# Substitutions in a minibinder against YncA

The target is the bacterial L-amino acid N-acyltransferase YncA.

Target sequence: MIRKATERDIARIVEIRNSVTENRLSDPGKITLDELRWFIANPGIFVWEQQGDVQGFCAGDPRNGNLWALFVDDAFAKRGIGTALLARACSVLEDAGHDRIWLTTDPKTRAERLYRQAGWELIGEKDDELLFELKLPGGST

Starting binder: GFSPEEVAEKLLERAYEGKRRGELRKARPEMIRYLREEKGVDPETAREIVSLALAIAQSNDEELAREFWRALEEAARQ

Predicted starting complex, target first:
Amino acid sequence: MIRKATERDIARIVEIRNSVTENRLSDPGKITLDELRWFIANPGIFVWEQQGDVQGFCAGDPRNGNLWALFVDDAFAKRGIGTALLARACSVLEDAGHDRIWLTTDPKTRAERLYRQAGWELIGEKDDELLFELKLPGGST
Amino acid sequence: GFSPEEVAEKLLERAYEGKRRGELRKARPEMIRYLREEKGVDPETAREIVSLALAIAQSNDEELAREFWRALEEAARQ
């Protein structure tokens, strides 16, 4: 189940971020506690929770349309959690007014196929990462 | 109710042991049970404190250490 994170979730979010090796679908690099607090309020970090256990999280940056973070705990990989969190992050960015959103990802991961299957388009490279773009519904149609 | 210093030492020792042995997933429920059952800490607070200890063991981040001590001292006042 996806819910909005509170400050009580920050510790688990950091634990997941520090432990994940395979399911770093979008990674802003080093994450500070102040950044997490900002995103919780602007407009939210979303977590996948089951039986009191947070198993993944995502956040979109409303300022620039970036899918800022998407992480799933390695123990819960391949259960559709990443797909669900990706959809929520896209909805967040759409609600913030963006009709085009973007992310970068490591070219040596399985994430490329996941993003293509989710409708993202590879539009280039940036700093040795793949740059993907997604056009959101209600854009210039 | 409890000494934050004694509890912190036990939690961090278990977290670093779990990291060395690749058993962090096994350590997590043990540490939560210790806080809940032996120290009377509520479930949400216990999970928060344990997540901080595990995150510290994985990164040695000073900011996380400050948050760990704050949460533990608050729990001890209950």

All structures and binding changes here are computed predictions, unconfirmed by measurement.

## The Arg8 contact and positions off the interface

Q: Is the binder expected to keep, gain or lose binding with Glu44 to Gln?

A: It is likely to gain. Glu44, in helix 3, makes a salt bridge and a backbone hydrogen bond with the target's Arg8. Neutral Gln hydrogen-bonds to Arg8 and lies against it, a fit that apparently makes up for the lost charge. This variant becomes the parent, the design the next round builds on.

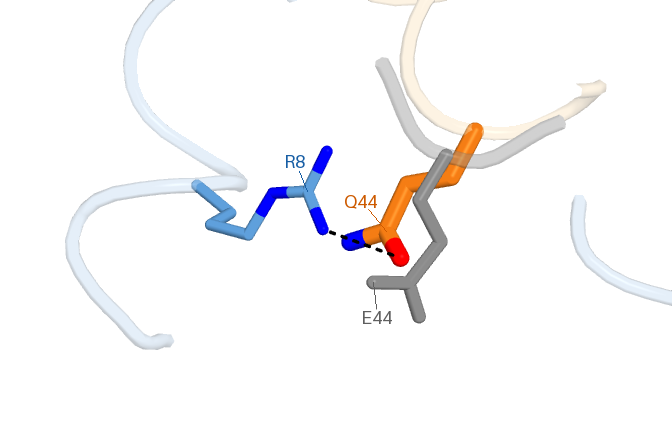
Glu44 to Gln beside the target's Arg8, with the old side chain gray, the new one orange and target residues blue. Dashes in these pictures mark polar contacts in a single prediction; the text follows the consensus of the predictions, so the two can differ.

Q: What consequence do Arg21 to Lys and Phe68 to Leu have together?

A: Predicted binding becomes stronger, and both are kept. Neither position, in helices 1 and 4 respectively, touches the target steadily before or after. The contacts don't explain the gain, and neither substitution can be credited alone.

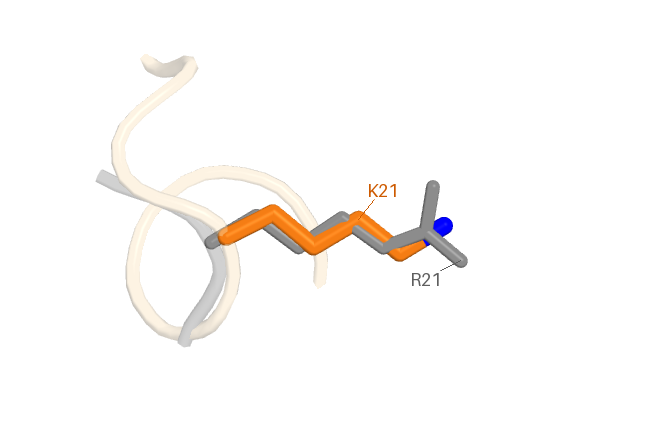
Arg21 to Lys, with no target residue near enough to draw.

## Helix 2 and the loop after helix 3

Q: With Arg25 to Ser and Ser59 to Thr, would binding be weaker or stronger than the parent's?

A: Weaker, the prediction says. In helix 2, Ser25 gives up arginine's salt bridge to the target's Asp74 and its contact with Ala75. Loop residue 59 goes from grazing the target's Asn18 to hydrogen-bonding with the Gly29 backbone. The binder shifts, gaining contacts elsewhere but loosening around the target's Arg8 and Glu15. This round cannot separate the substitutions, and both are dropped.

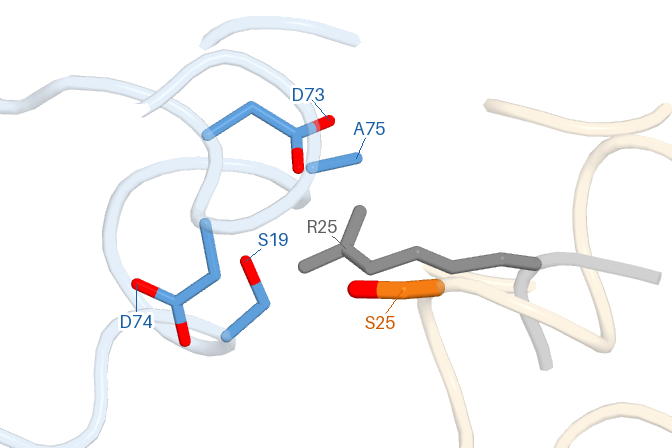
Arg25 to Ser, with the target's Ser19, Asp73, Asp74 and Ala75.

Q: Any binding penalty from Asp61 to Asn?

A: Yes, a penalty is predicted, so Asp61 stays. This loop residue has no steady target contact, and Asn only brushes the target's Leu33. The cost may be indirect, since the binder's Gln44 and Glu48 stop packing against Arg8, and its Ser51 against Glu15.

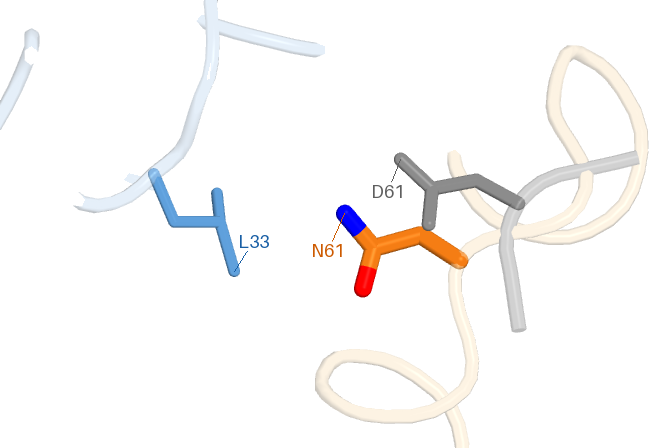
Asp61 to Asn near the target's Leu33.

## The binding face of helices 3 and 4

Q: Do Gln44 to Arg and Ala55 to Pro leave binding better or worse?

A: Far worse in the prediction, with no reliable placement of the binder, so neither is kept. In the parent, Ala55 nestles against the target's Val14 and Glu15, and a backbone hydrogen bond links it to Asn18. Proline could distort helix 3, while Arg44 would bring positive charge toward the target's Arg8. Either could be responsible.

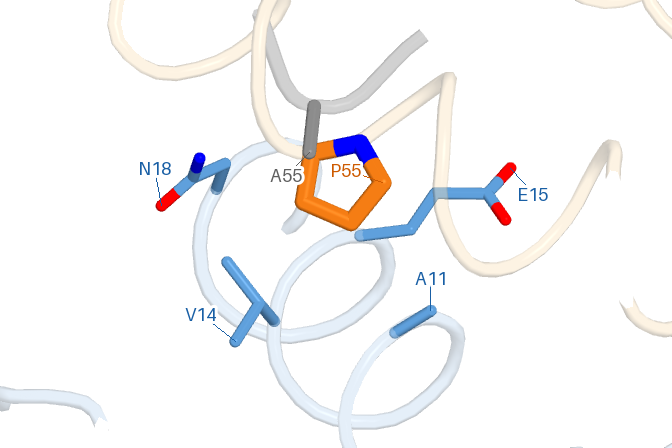
Ala55 to Pro, overlaid on the parent's pose, with the target's Ala11, Val14, Glu15 and Asn18.

Q: In short, what is the expected effect of Leu64 to Phe?

A: It is expected to diminish binding greatly, and Leu64 stays. Leucine, in helix 4, rests on the target's Val14, while the larger ring reaches Ile10, Ala11 and Leu33 as well. However, helix 3 loses packing against Arg8 and Glu15, suggesting that the added bulk disturbs the wider fit.

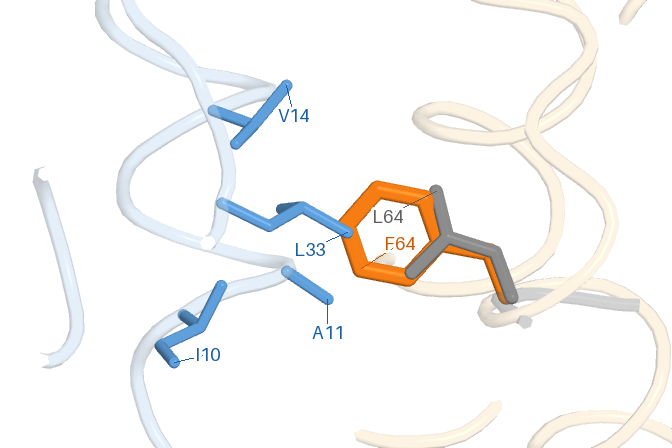
Leu64 to Phe, with the parent overlaid on the new pose, among the target's Ile10, Ala11, Val14 and Leu33.

Q: Should Glu48 to Tyr keep, gain or lose binding?

A: It is predicted to lose binding and is dropped. Glu48, in helix 3, both lies against the target's Arg8 and forms a salt bridge with it. Tyrosine preserves only the packing, so the missing charge pair is a plausible cost.

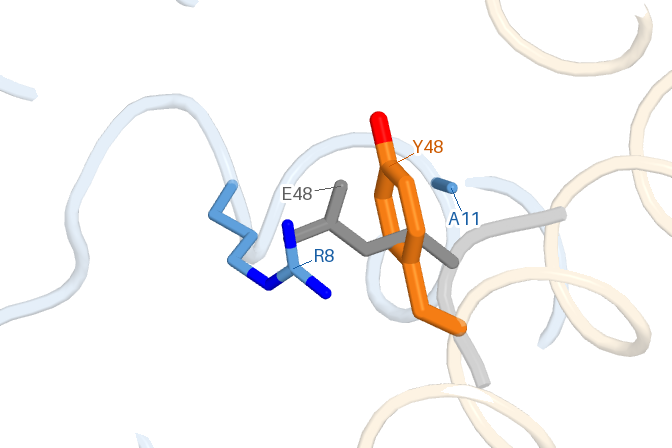
Glu48 to Tyr beside the target's Arg8 and Ala11.

Q: What does Glu67 to Ala do to binding?

A: Computed binding becomes weaker, so the parent stands. Glu67, in helix 4, rests on the target's Leu33 and pairs with Arg37. Alanine is short and uncharged and holds neither contact, and either loss might matter.

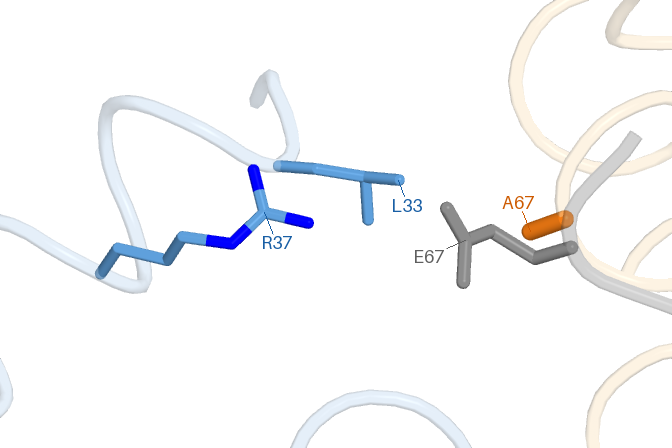
Glu67 to Ala, with the target's Leu33 and Arg37.

Q: Would the Ala55 to Lys variant bind more weakly or more strongly than the parent?

A: Much more weakly, by prediction, and it is discarded. No dependable bound arrangement emerges. Alanine's methyl group sits close against the target's Val14 and Glu15, probably leaving no room for lysine, however attractive the nearby negative charge.

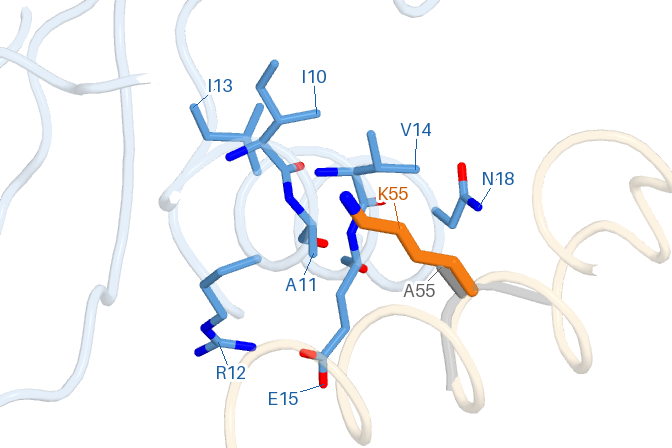
Ala55 to Lys, overlaid on the parent's pose, with target residues including Val14, Glu15 and Asn18.

Q: Any penalty from combining Arg25 to Asn with Glu48 to Asp?

A: Yes, a large predicted one, and neither is kept. Asn25 loses the salt bridge to the target's Asp74 and only skims Ala75. Asp48, though shorter than glutamate, retains both the packing and the salt bridge with Arg8. These contacts don't account for so large a drop or show which substitution causes it.

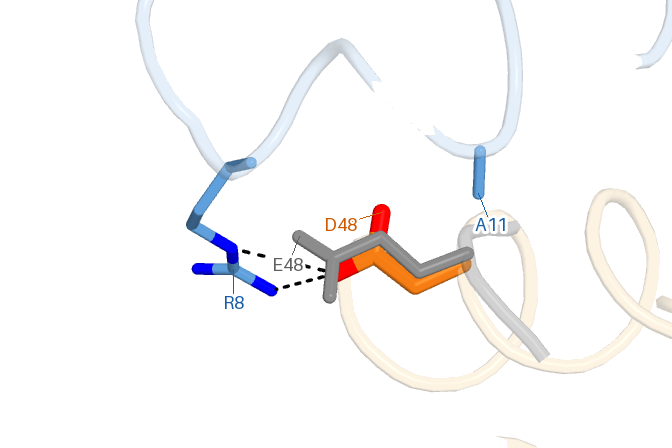
Glu48 to Asp beside the target's Arg8 and Ala11.

Q: Does Glu48 to Arg leave the binder better or worse off?

A: Its modelled binding is far worse, so Glu48 remains. The salt bridge with the target's Arg8 gives way to neighbouring positive charges. Their repulsion may unsettle helix 3, where Gln44 and Ser51 lose packing and Ala55 loses its hydrogen bond to the target's Asn18.

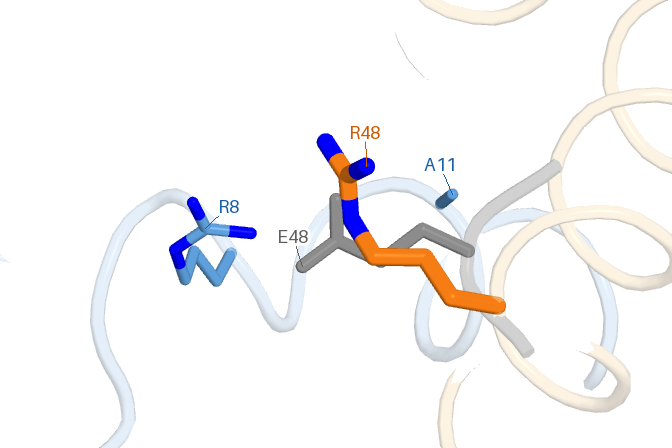
Glu48 to Arg beside the target's Arg8 and Ala11.

Q: Briefly, what effect is expected from Glu67 to Asp?

A: Essentially none, and the parent stays. Aspartate still touches the target's Leu33 but loses the salt bridge to Arg37, while the binder's Glu63 gains one with the target's Lys30. Set beside the alanine result, this suggests that reaching Leu33, or keeping a negative charge here, matters more than pairing with Arg37.

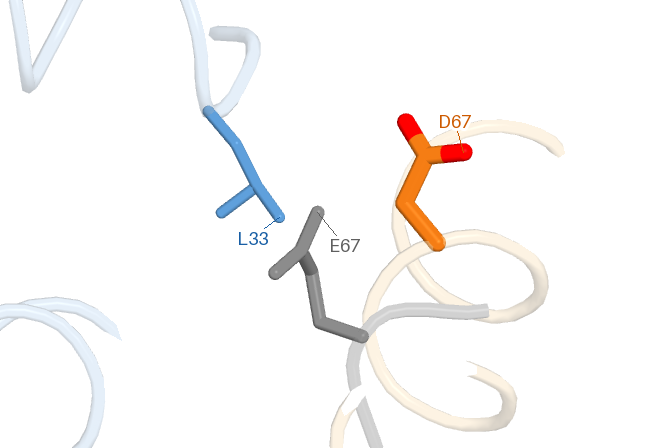
Glu67 to Asp, with the parent overlaid on the new pose, beside the target's Leu33.

Q: Is Leu54 to Tyr likely to keep, gain or lose binding?

A: A loss is predicted, so Leu54 is retained. Both side chains lean from helix 3 onto the target's Glu15. The aromatic ring adds no new partner, and the contacts leave the decline unexplained.

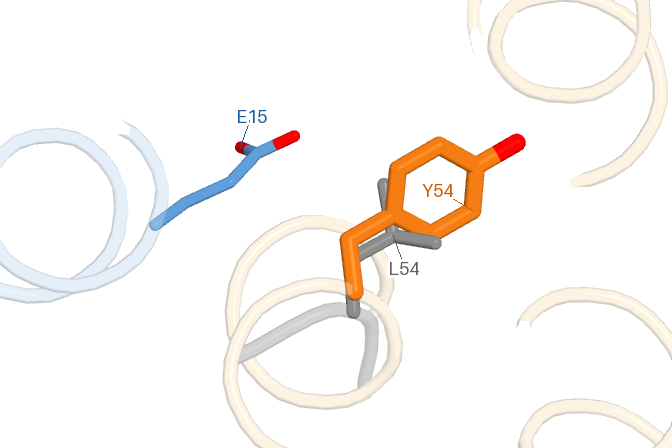
Leu54 to Tyr against the target's Glu15.

Q: What follows for binding from Ser51 to Lys?

A: Predicted binding becomes much weaker, with no trustworthy docking, and Ser51 stays. This small helix 3 residue fits against the target's Ala11 and Glu15 and hydrogen-bonds to the latter. Lysine is probably too long for such a close approach.

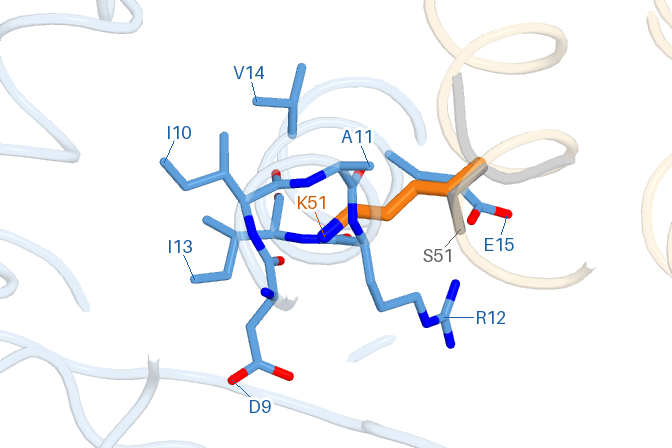
Ser51 to Lys, overlaid on the parent's pose, with target residues including Ala11, Arg12 and Glu15.

## Helix 2 and the Arg8 patch

Q: Would Arg25 to Ser alone bind more weakly or more strongly than the parent?

A: More strongly, according to the prediction, and Ser25 is carried forward. Serine abandons the target's Asp74 and Ala75, while the binder's Arg47 comes to rest on the target's Gly52. The contacts offer no clear reason for the gain. Because the same parent fares worse when Thr59 accompanies Ser25, that earlier loss points to Thr59, at least in that combination.

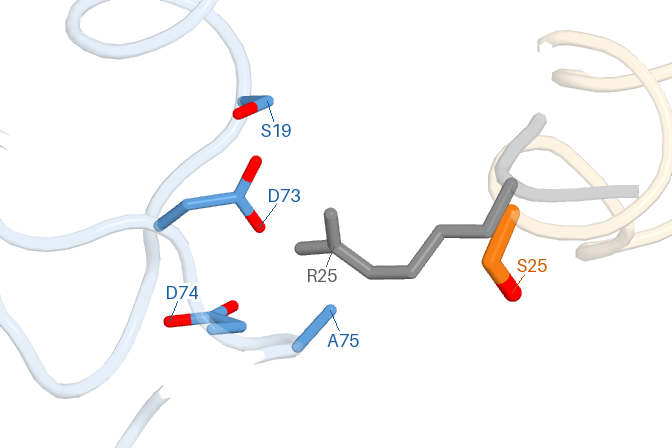
Arg25 to Ser, with the target's Ser19, Asp73, Asp74 and Ala75.

Q: Any binding penalty from Thr45 to Asp?

A: None; a bonus is predicted, and Asp45 is kept. In the parent, Thr45 of helix 3 makes only glancing contact with the target's Arg8. Aspartate forms a salt bridge with it, which seems to outweigh the loss of the binder's Gln44 hydrogen bond to the same arginine.

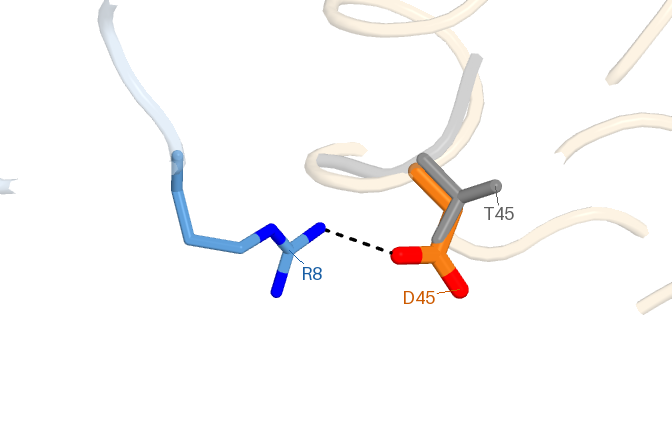
Thr45 to Asp beside the target's Arg8.

## The whole interface

The best design carries Lys21, Ser25, Gln44, Asp45 and Leu68. It is predicted to bind far better than the starting binder, with a confidently modelled interface.

Final binder: GFSPEEVAEKLLERAYEGKRKGELSKARPEMIRYLREEKGVDPQDAREIVSLALAIAQSNDEELARELWRALEEAARQ

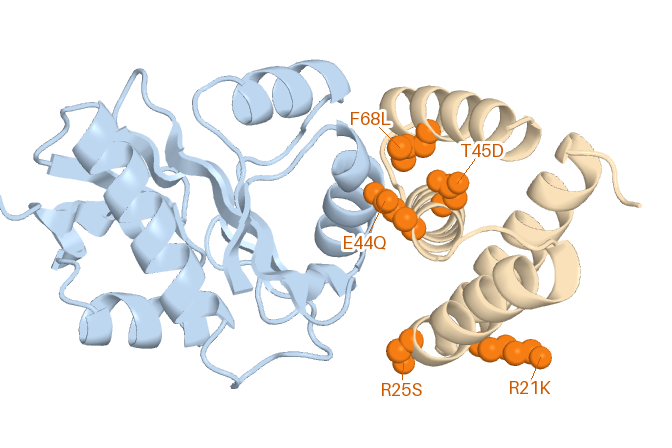
The final complex, with the target pale blue, the binder pale orange and side chains that differ from the start as orange spheres.

Q: What does this target want from a binder?

A: The predictions favor a close fit of helix 3 along the target's helix that runs through Arg8, Ala11 and Glu15. Around Arg8, they favor acidic Asp45 and Glu48 on the binder, with neutral Gln44 alongside. Where the helices meet, they favor small Ser51 and Ala55, flanked by Leu52 and Leu54.

At the edges, the binder's Arg28 pairs with the target's Glu15, Arg47 touches Gly52 and Gln58 touches Ser19, though none of these is tested by substitution. The target's Leu33 is met by the binder's Leu64 and Glu67, where aspartate does about as well as glutamate. Position 25 needs no salt bridge.

The predictions argue against lysine at binder positions 51 or 55, positive charge at 48, aromatic rings at 48, 54 or 64, and alanine at 67. The loop changes tried at 59 and 61 also fare poorly. New contacts tend not to pay when the fit against the target's Arg8 and Glu15 loosens.